Scientist: The target is a WYL domain-containing protein from Clostridia, possibly just one domain of it: MTGRKFEVAADFSLEDYLQNSLGIERGPQVYEVIIRFHRDQARWIKERQWHPGQVMEELPDGGLVLKMHLSGLQEVKRWVLSFGSRAEVLAPPELRREVAREAKELAALYDHI

The starting binder is a nanobody, numbered sequentially rather than by an antibody scheme: EVQLVESGGGLVQPGGSLRLSCAASGFTFSSYGLAWFRQAPGKEREGVSGISLSSGSTYYADSVKGRFTISSDNAKNTVYLQMNSLRPEDTAVYYCARAVVQTSLSLEEYLYAYWGKGTLVTVSS

Predicted starting complex, target first:
């Protein structure tokens, strides 16, 4: 376990650290990411802090909305997809479209089931 | 409990005017966006106009720009839609809606989770 700094969280990525630490310019975009979670997922999401500036709101149907401002969309895309149909991207539009495309392609793989 | 109550609908002649009101309660009024949507018979519900109550920014669907004006009275927790130069194609049930969270302005229906019961506007000779 060589090469670890002081501490490594389970979700820490050395590649992401190097990209951010080297200051490689990608443009200073801050994405407003809004995700709706189904009621079955809501409690698990509600009980954790995913990002320091997160905002949450419980919905009348028992679901949960999570808002974060993120510097990139790749990690959150994988995270959202891990919940299957229990998570829906509401913003930004480019992330919503990417998740929708992935879901459509995934469904096509299983058409014959 | 979030409540949105529309009023002011009715029958009006083409070229006429109507003013809709949306009385809001159950949330911090100045912290959210509110929007008007409409649904004509046999059509999908579409966004008409919205206002950010935190910034005062407004937006309009292309089909109503220059004819409709959205405004708010924060002391009364009320949003208004002034509809001028009305056309038969403006006939619809008009709904007031609140965004799921504070966000950038948008007329995309999926950003709205709280809805009023609607008020009918009929534009006919």
């Amino acid at each position: 376990m060589t090469g670890r700094k002081f501490e490594v969280a389970a979700d820490f990525s050395l590649e992401d650290y190097l990209q951010n630490s080297l200051g490689i310019e990608r443009g200073p975009q801050v994405y407003e990411v809004i995700i709706r979670f189904h009621r079955d997922q809501a409690r698990w999401i509600k009980e954790r802090q995913w990002h320091p500036g997160q905002v949450m709101e419980e919905l009348p149907d028992g679901g949960l909305v999570l808002k974060m401002h993120l510097s990139g969309l790749q990690e959150v895309k994988r995270w959202v997809l891990s919940f299957g149909s229990r998570a829906e991207v509401l913003a930004p539009p480019e992330l919503r479209r990417e998740v929708a495309r992935e879901a459509k392609e995934l469904a096509a793989l299983y058409d014959h089931i | 409990e979030v409540q949105l109550v529309e009023s002011g609908g009715g029958l009006v002649q083409p070229g006429g005017s109507l003013r809709l009101s949306c009385a809001a309660s159950g949330f911090t009024f100045s912290s959210y966006g509110l929007a008007w949507f409409r649904q004509a018979p046999g059509k999908e519900r579409e966004g008409v106009s919205g206002i950010s109550l935190s910034s005062g920014s407004t937006y309009y669907a292309d089909s109503v720009k220059g004819r409709f004006t959205i405004s708010s009275d924060n002391a009364k927790n009320t949003v208004y839609l002034q509809m001028n130069s009305l056309r038969p194609e403006d006939t619809a049930v008009y709904y007031c809606a609140r965004a799921v969270v504070q966000t950038s302005l948008s007329l995309e229906e999926y950003l709205y989770a709280y809805w009023g019961k609607g008020t009918l506007v009929t534009v006919s000779s």

How does it sit?

Colleague: Mostly on its CDR3 loop, against the target's strands. Binder Val100 and Val101 cover a patch formed by target Ile34, Val65 and Lys67, while binder Tyr110 and Leu111 rest on target Leu90. Target Glu57 takes a salt bridge from binder Arg98 and hydrogen bonds from binder Tyr114 and, in CDR1, Tyr32. However plausible, all structures and binding effects here are computed, not measured.

Scientist: The first design changes binder tyrosine 32 to phenylalanine, tyrosine 112 to glycine and tyrosine 114 to aspartate. Tyr112 grazes target Arg36, and the others bond to Glu57. What happens?

Colleague: Computed binding goes down sharply, with no reliable pose. Removing two hydrogen-bond donors and adding an acid near target Glu57 may explain it.

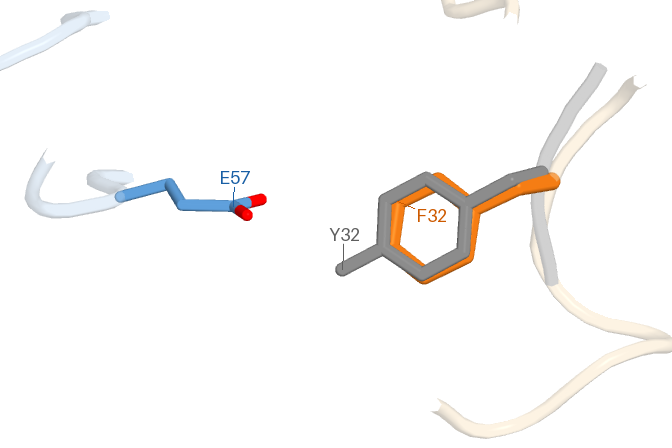
Tyrosine 32 to phenylalanine near target Glu57, with the old side chain gray, the new orange and the target blue. Throughout, dashed lines are the polar contacts of just the one model drawn; the description keeps to bonds found in a majority of the models.

Scientist: What about tyrosine 114 to isoleucine alone? Besides bonding to target Glu57, that tyrosine lies against Pro60.

Colleague: Predicted binding is about level. Isoleucine keeps the Pro60 contact. Both tyrosine bonds to Glu57 vanish, perhaps offset by binder Val100 reaching target Leu90 and binder Ala113 settling on target Leu59.

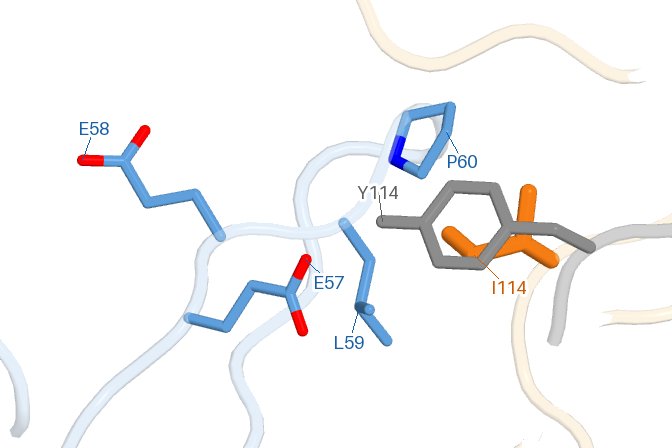
Tyrosine 114 to isoleucine beside target Glu57 through Pro60.

Scientist: And arginine 98 to lysine with tyrosine 114 to phenylalanine? Both original residues engage target Glu57.

Colleague: That design underperforms in silico, and its placement is uncertain. Lysine keeps the charge but may lack arginine's reach, though the two mutations aren't separated.

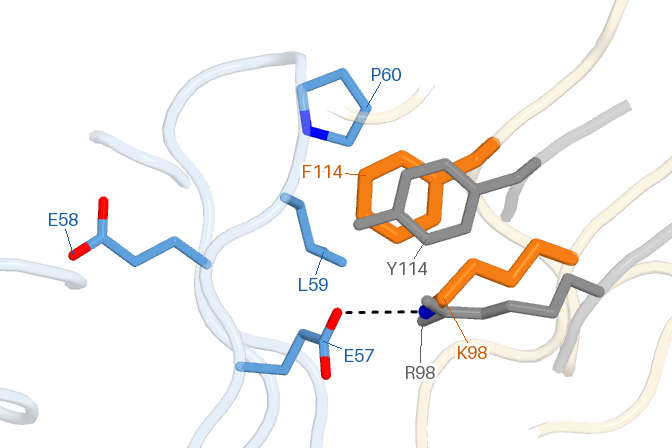
Tyrosine 114 to phenylalanine and arginine 98 to lysine, with target Glu57 through Pro60.

Scientist: Binder Thr103 hydrogen-bonds to target Glu32, which Ser104 brushes. Suppose we change threonine 103 to lysine and serine 104 to arginine?

Colleague: Computed binding hardly moves. Lys103 finds no lasting partner and Arg104 only skims target Pro93, so neither charge pairs with Glu32. Binder Tyr32 and Gln102 also lose their hydrogen bonds.

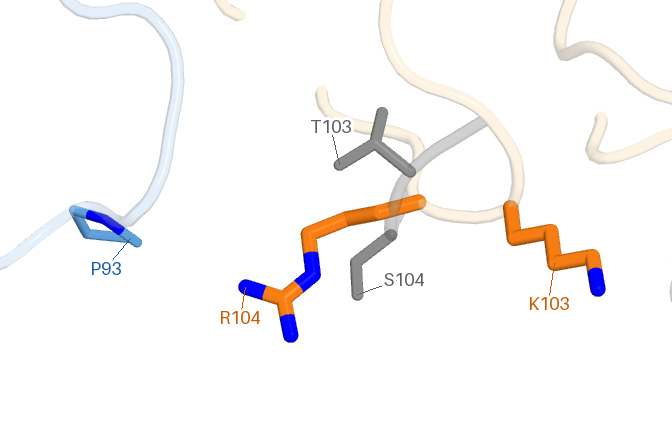
Threonine 103 to lysine and serine 104 to arginine, with target Pro93.

Scientist: Take arginine 98 to glutamate, glutamine 102 to glutamate and serine 104 to glycine. Arg98 pairs with target Glu57, Gln102 has a backbone bond to Lys67, and Ser104 is near Glu32.

Colleague: Down goes computed binding, leaving no dependable pose. Reversing the charge opposite Glu57 plausibly turns attraction into repulsion.

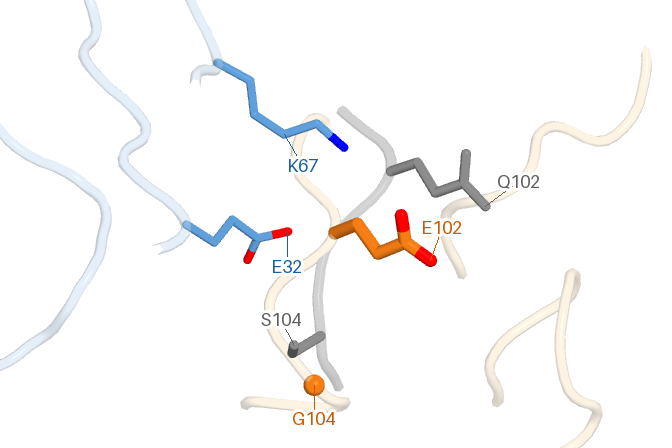
Glutamine 102 to glutamate and serine 104 to glycine, with target Glu32 and Lys67.

Scientist: How about arginine 98 to tyrosine, at that salt bridge, with alanine 113 to tyrosine? The alanine just reaches target Leu59.

Colleague: It underperforms in silico. No clear pose emerges, but a neutral tyrosine cannot form the salt bridge, which may be the cost.

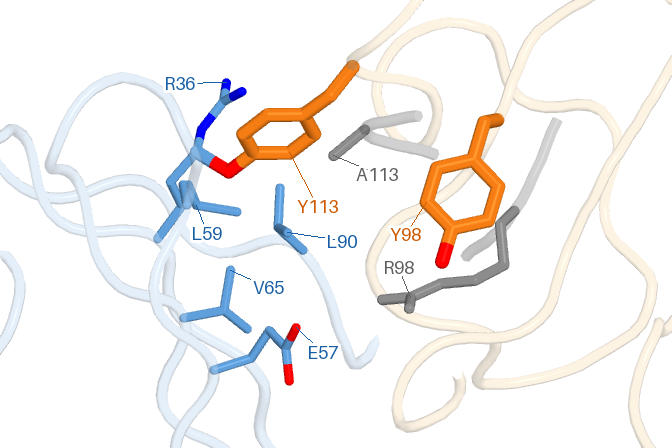
Alanine 113 and arginine 98, each to tyrosine, with target Arg36, Glu57 and Leu59.

Scientist: Now arginine 98 to tyrosine comes with tyrosine 110 to lysine and tyrosine 112 to phenylalanine. Tyr110 lies against target Leu90 and Arg96, and Tyr112 grazes Arg36.

Colleague: Computed binding falls steeply. The pose is unresolved, but beyond the missing bridge, lysine could be unwelcome beside the target's positive Arg96.

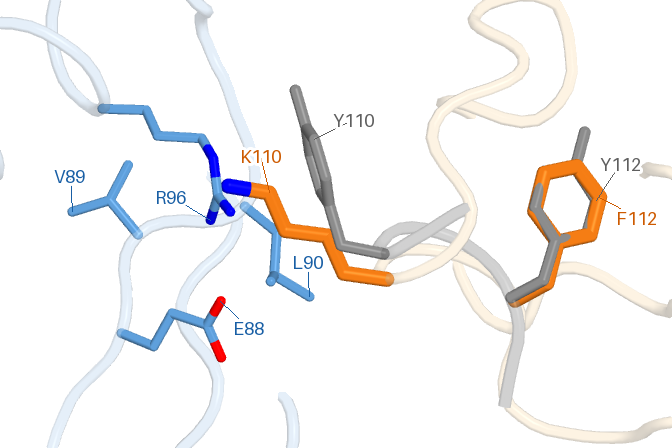
Tyrosine 110 to lysine and tyrosine 112 to phenylalanine, with target Leu90 and Arg96.

Scientist: What if arginine 98 to tyrosine is paired with tyrosine 110 to phenylalanine, at those same Glu57 and Leu90 contacts?

Colleague: This also underperforms badly in silico, without a trustworthy pose. Keeping a ring at 110 doesn't rescue it. Every design replacing Arg98 has slipped, suggesting it matters, although other mutations always came along.

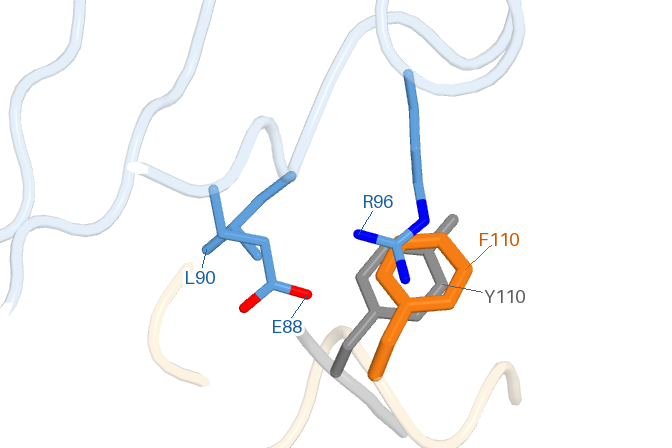
Tyrosine 110 to phenylalanine among target Glu88, Leu90 and Arg96.

Scientist: Back at target Glu57 and Pro60, what does binder tyrosine 114 to histidine do?

Colleague: It roughly ties in silico. Histidine stays on Pro60 without bonding to Glu57. As with isoleucine, that hydrogen bond looks dispensable.

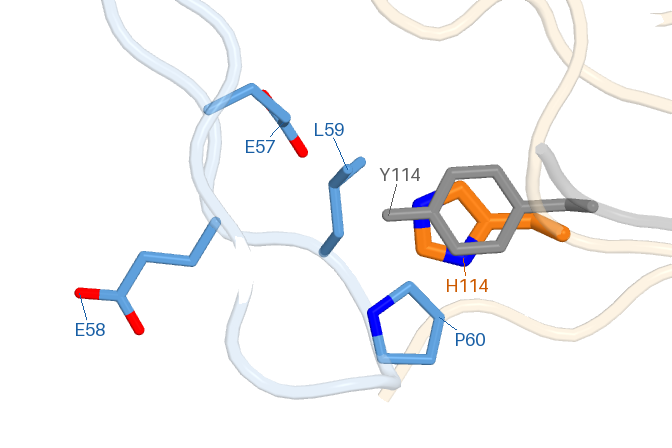
Tyrosine 114 to histidine beside target Glu57 through Pro60.

Scientist: And tyrosine 112 to tryptophan with alanine 113 to methionine? The originals lightly touch target Arg36 and Leu59, respectively.

Colleague: Computed binding goes down, so the starting design remains the incumbent. Crowding is conceivable, but there is no reliable pose to explain the loss.

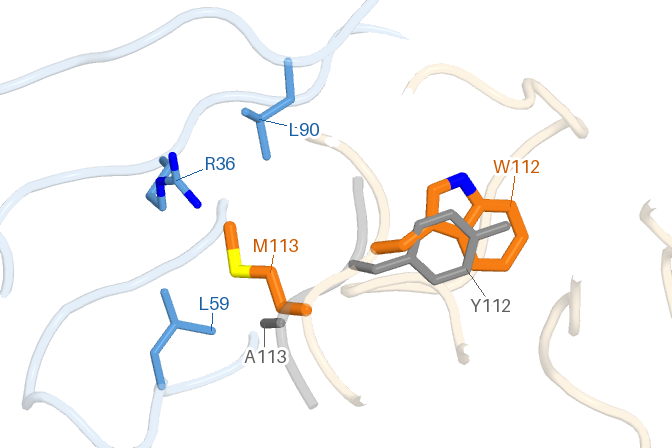
Alanine 113 to methionine and tyrosine 112 to tryptophan, with target Arg36, Leu59 and Leu90.

Scientist: Consider tyrosine 32 to leucine, leucine 111 to isoleucine and tyrosine 114 to alanine. The tyrosines bond to target Glu57, and the leucine meets target Leu90.

Colleague: The drop in computed binding is large, and the placement unclear. Alanine may be too small to cover Pro60 as isoleucine and histidine do, though either other mutation could contribute.

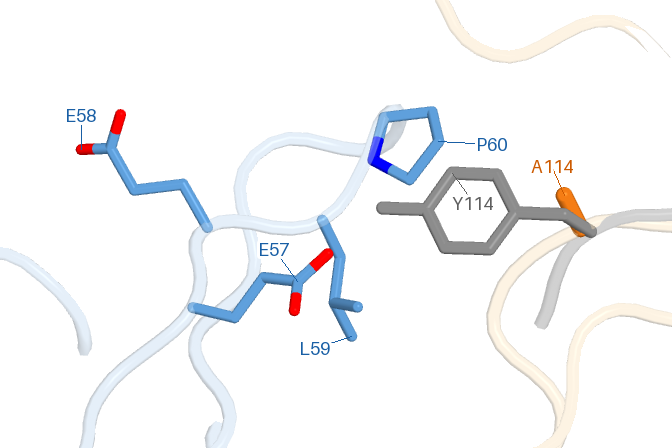
Tyrosine 114 to alanine beside target Glu57 through Pro60.

Scientist: What of valine 101 to aspartate with tyrosine 114 to phenylalanine? The valine sits on target Ile34, Val65 and Lys67, the tyrosine at Glu57 and Pro60.

Colleague: That outperforms the start in silico and becomes the incumbent. Phe114 lies across target Glu57, Leu59 and Pro60, while binder Val100 gains Leu90 and Ala113 gains Leu59. Asp101 keeps Ile34 but approaches the like-charged target Glu32, and binder Tyr32 and Gln102 lose their hydrogen bonds. Broader nonpolar contact may outweigh those costs, but neither mutation is isolated.

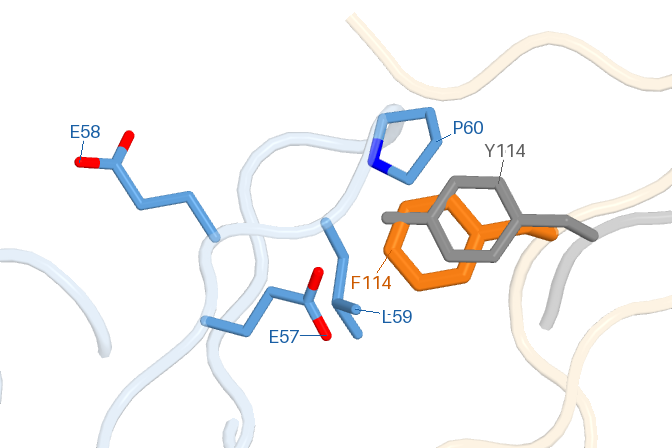
Tyrosine 114 to phenylalanine beside target Glu57 through Pro60.

Scientist: From there, try aspartate 101 to asparagine and serine 104 to threonine. The aspartate is near target Glu32 and Ile34, and the serine now has no stable partner.

Colleague: Predicted binding stays much the same. Asn101 keeps Ile34 and Thr104 remains unengaged, so the nearby like charges apparently cost little.

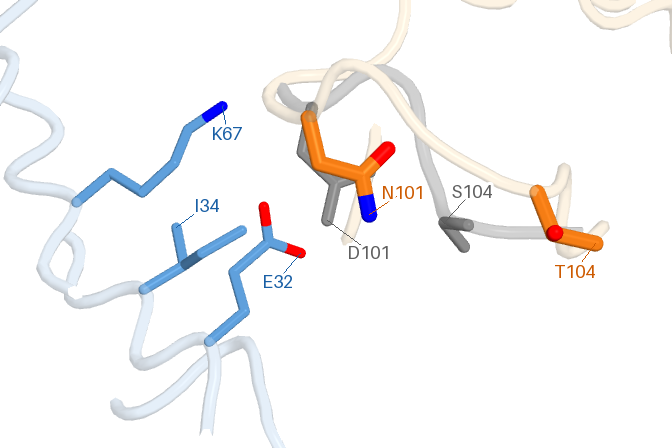
Aspartate 101 to asparagine and serine 104 to threonine, with target Glu32, Ile34 and Lys67.

Scientist: Suppose aspartate 101 to asparagine comes instead with alanine 113 to tyrosine, where the alanine rests on target Leu59?

Colleague: It draws level in silico, and the incumbent stays. Tyr113 hydrogen-bonds to target Arg36 and Glu88 and lies against Arg36, Leu59 and Leu90. However, binder Val100 leaves target Val65, and binder Tyr110 loses a backbone bond to Arg36, so gains and losses may cancel.

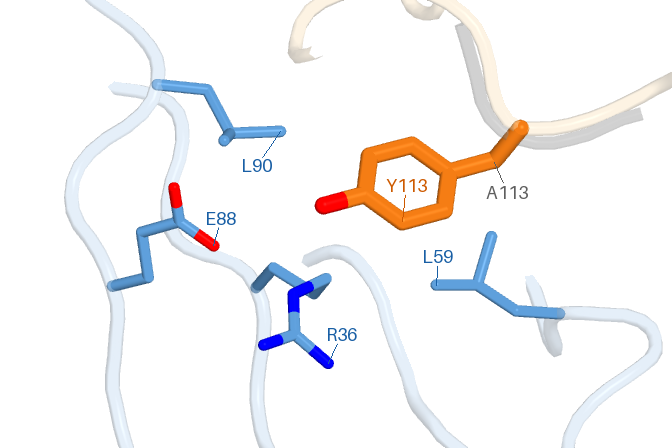
Alanine 113 to tyrosine among target Arg36, Leu59, Glu88 and Leu90.

Scientist: And aspartate 101 to asparagine, alanine 113 to tyrosine and glutamine 102 to tyrosine together? The incumbent's Gln102 has no persistent contact.

Colleague: Computed binding goes up greatly, and all three carry forward. Tyr102 spreads over target Glu32, Ile34 and Ala91. Asn101 makes backbone and side-chain bonds to target Lys67, and Tyr113 bonds to Arg36 while covering Leu59 and Leu90. Binder Val100 gains Ile34 and Thr103 engages Glu32, although Tyr110 again loses its backbone bond. Only Tyr102 distinguishes this from the previous design, so it earns the credit in this setting, probably by seating the loop against the strands.

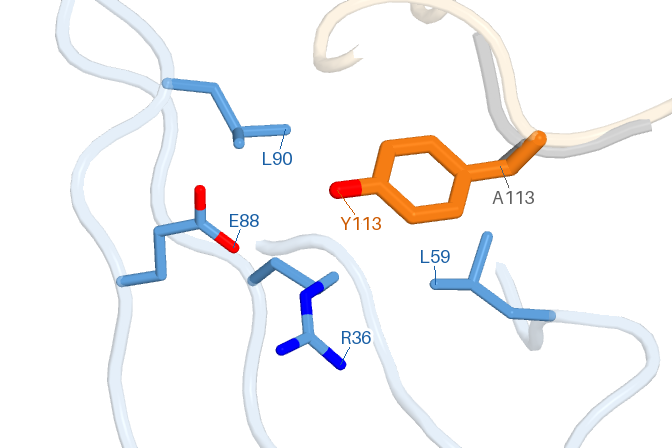
Alanine 113 to tyrosine, with target Arg36, Leu59, Glu88 and Leu90.

Scientist: What about asparagine 101 to tyrosine and tyrosine 113 to leucine? Those residues currently bond to target Lys67 and Arg36.

Colleague: The design underperforms the incumbent by a wide margin in silico. Tyr101 touches target Ile34, and Leu113 meets Arg36 and Leu59, but neither hydrogen-bonds. Binder Val100 loses Ile34 and Val65, and Tyr102 loses Glu32, suggesting a poorer fit along the loop.

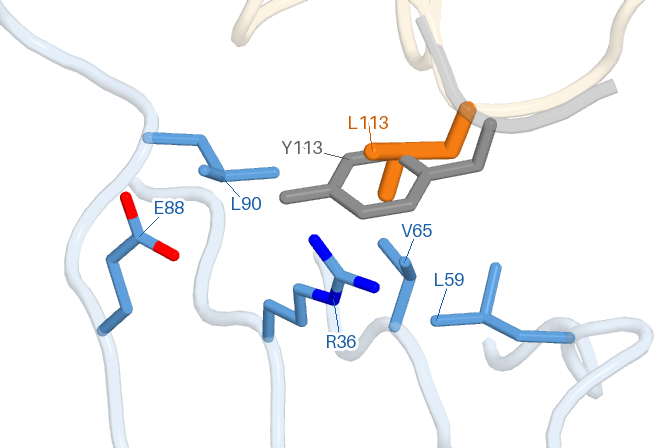
Tyrosine 113 to leucine, with target Arg36, Leu59 and Leu90.

Scientist: And alanine 99 to glutamine? That binder alanine makes no consistent target contact.

Colleague: Computed binding goes up, making this the incumbent. Gln99 has no stable target partner either, and Asn101 loses its backbone bond to Lys67. The contacts don't explain the gain.

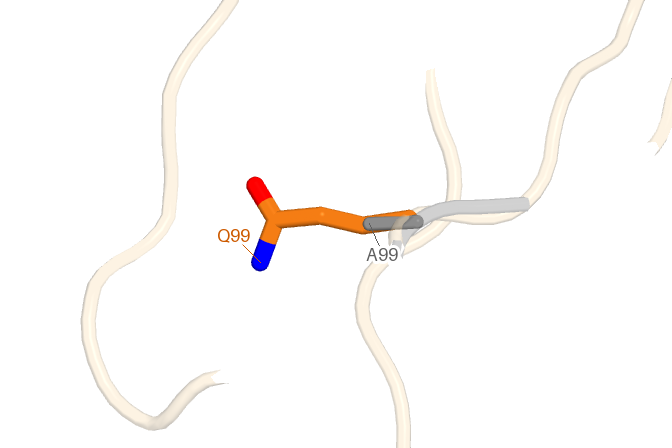
Alanine 99 to glutamine, with no target residue close enough to draw.

Scientist: How does tyrosine 110 to glutamate with tyrosine 113 to asparagine fare? Both rings touch target Leu90, with Tyr110 also on Arg96 and Tyr113 on Arg36 and Leu59.

Colleague: It underperforms heavily in silico, with no convincing pose. Smaller polar side chains probably cover those target leucines poorly.

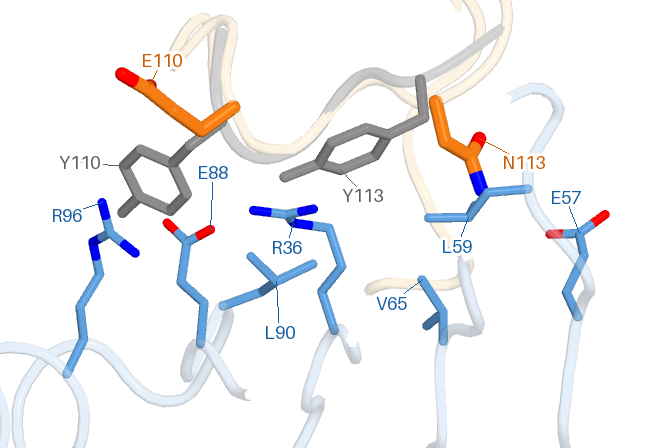
Tyrosine 113 to asparagine and tyrosine 110 to glutamate, with target Arg36, Leu59, Leu90 and Arg96.

Scientist: Which design comes out best overall?

Colleague: The one carrying Gln99, Asn101, Tyr102, Tyr113 and Phe114. It far outperforms the start in silico, with a confidently predicted interface: EVQLVESGGGLVQPGGSLRLSCAASGFTFSSYGLAWFRQAPGKEREGVSGISLSSGSTYYADSVKGRFTISSDNAKNTVYLQMNSLRPEDTAVYYCARQVNYTSLSLEEYLYYFWGKGTLVTVSS

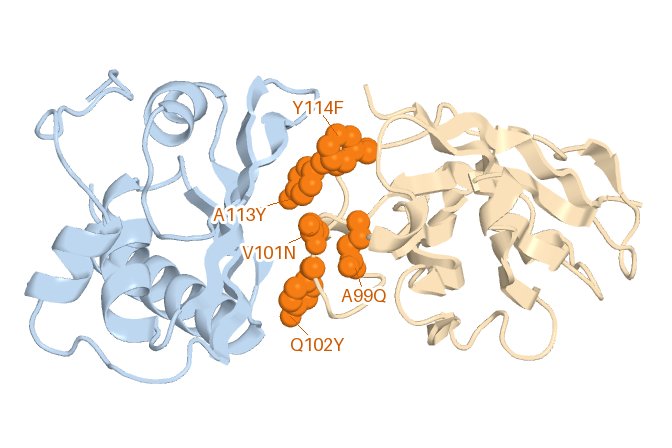
The final complex, with the target pale blue, the binder pale orange and side chains that differ from the start as orange spheres.

Scientist: So what does this target want from a binder?

Colleague: The predictions favor a CDR3 that covers the nonpolar patches on the strands and offers polar partners to the surrounding charges. The clearest gain is tyrosine at binder 102, over target Ile34 and Ala91. Binder Val100, Tyr110, Leu111 and Tyr113 gather around target Leu90, and position 114 seems to need enough bulk to cover Pro60 more than it needs a hydroxyl.

For polar contacts, the favored design pairs binder Arg98 with target Glu57, Asn101 with Lys67, Thr103 with Glu32 and Tyr113 with Arg36. Glutamine is favored at binder 99, for unclear reasons. The predictions discourage replacing Arg98, putting a charge at 110 or a small residue at 114, and giving up the hydrogen bonds at 101 and 113, though each warning rests on combined mutations.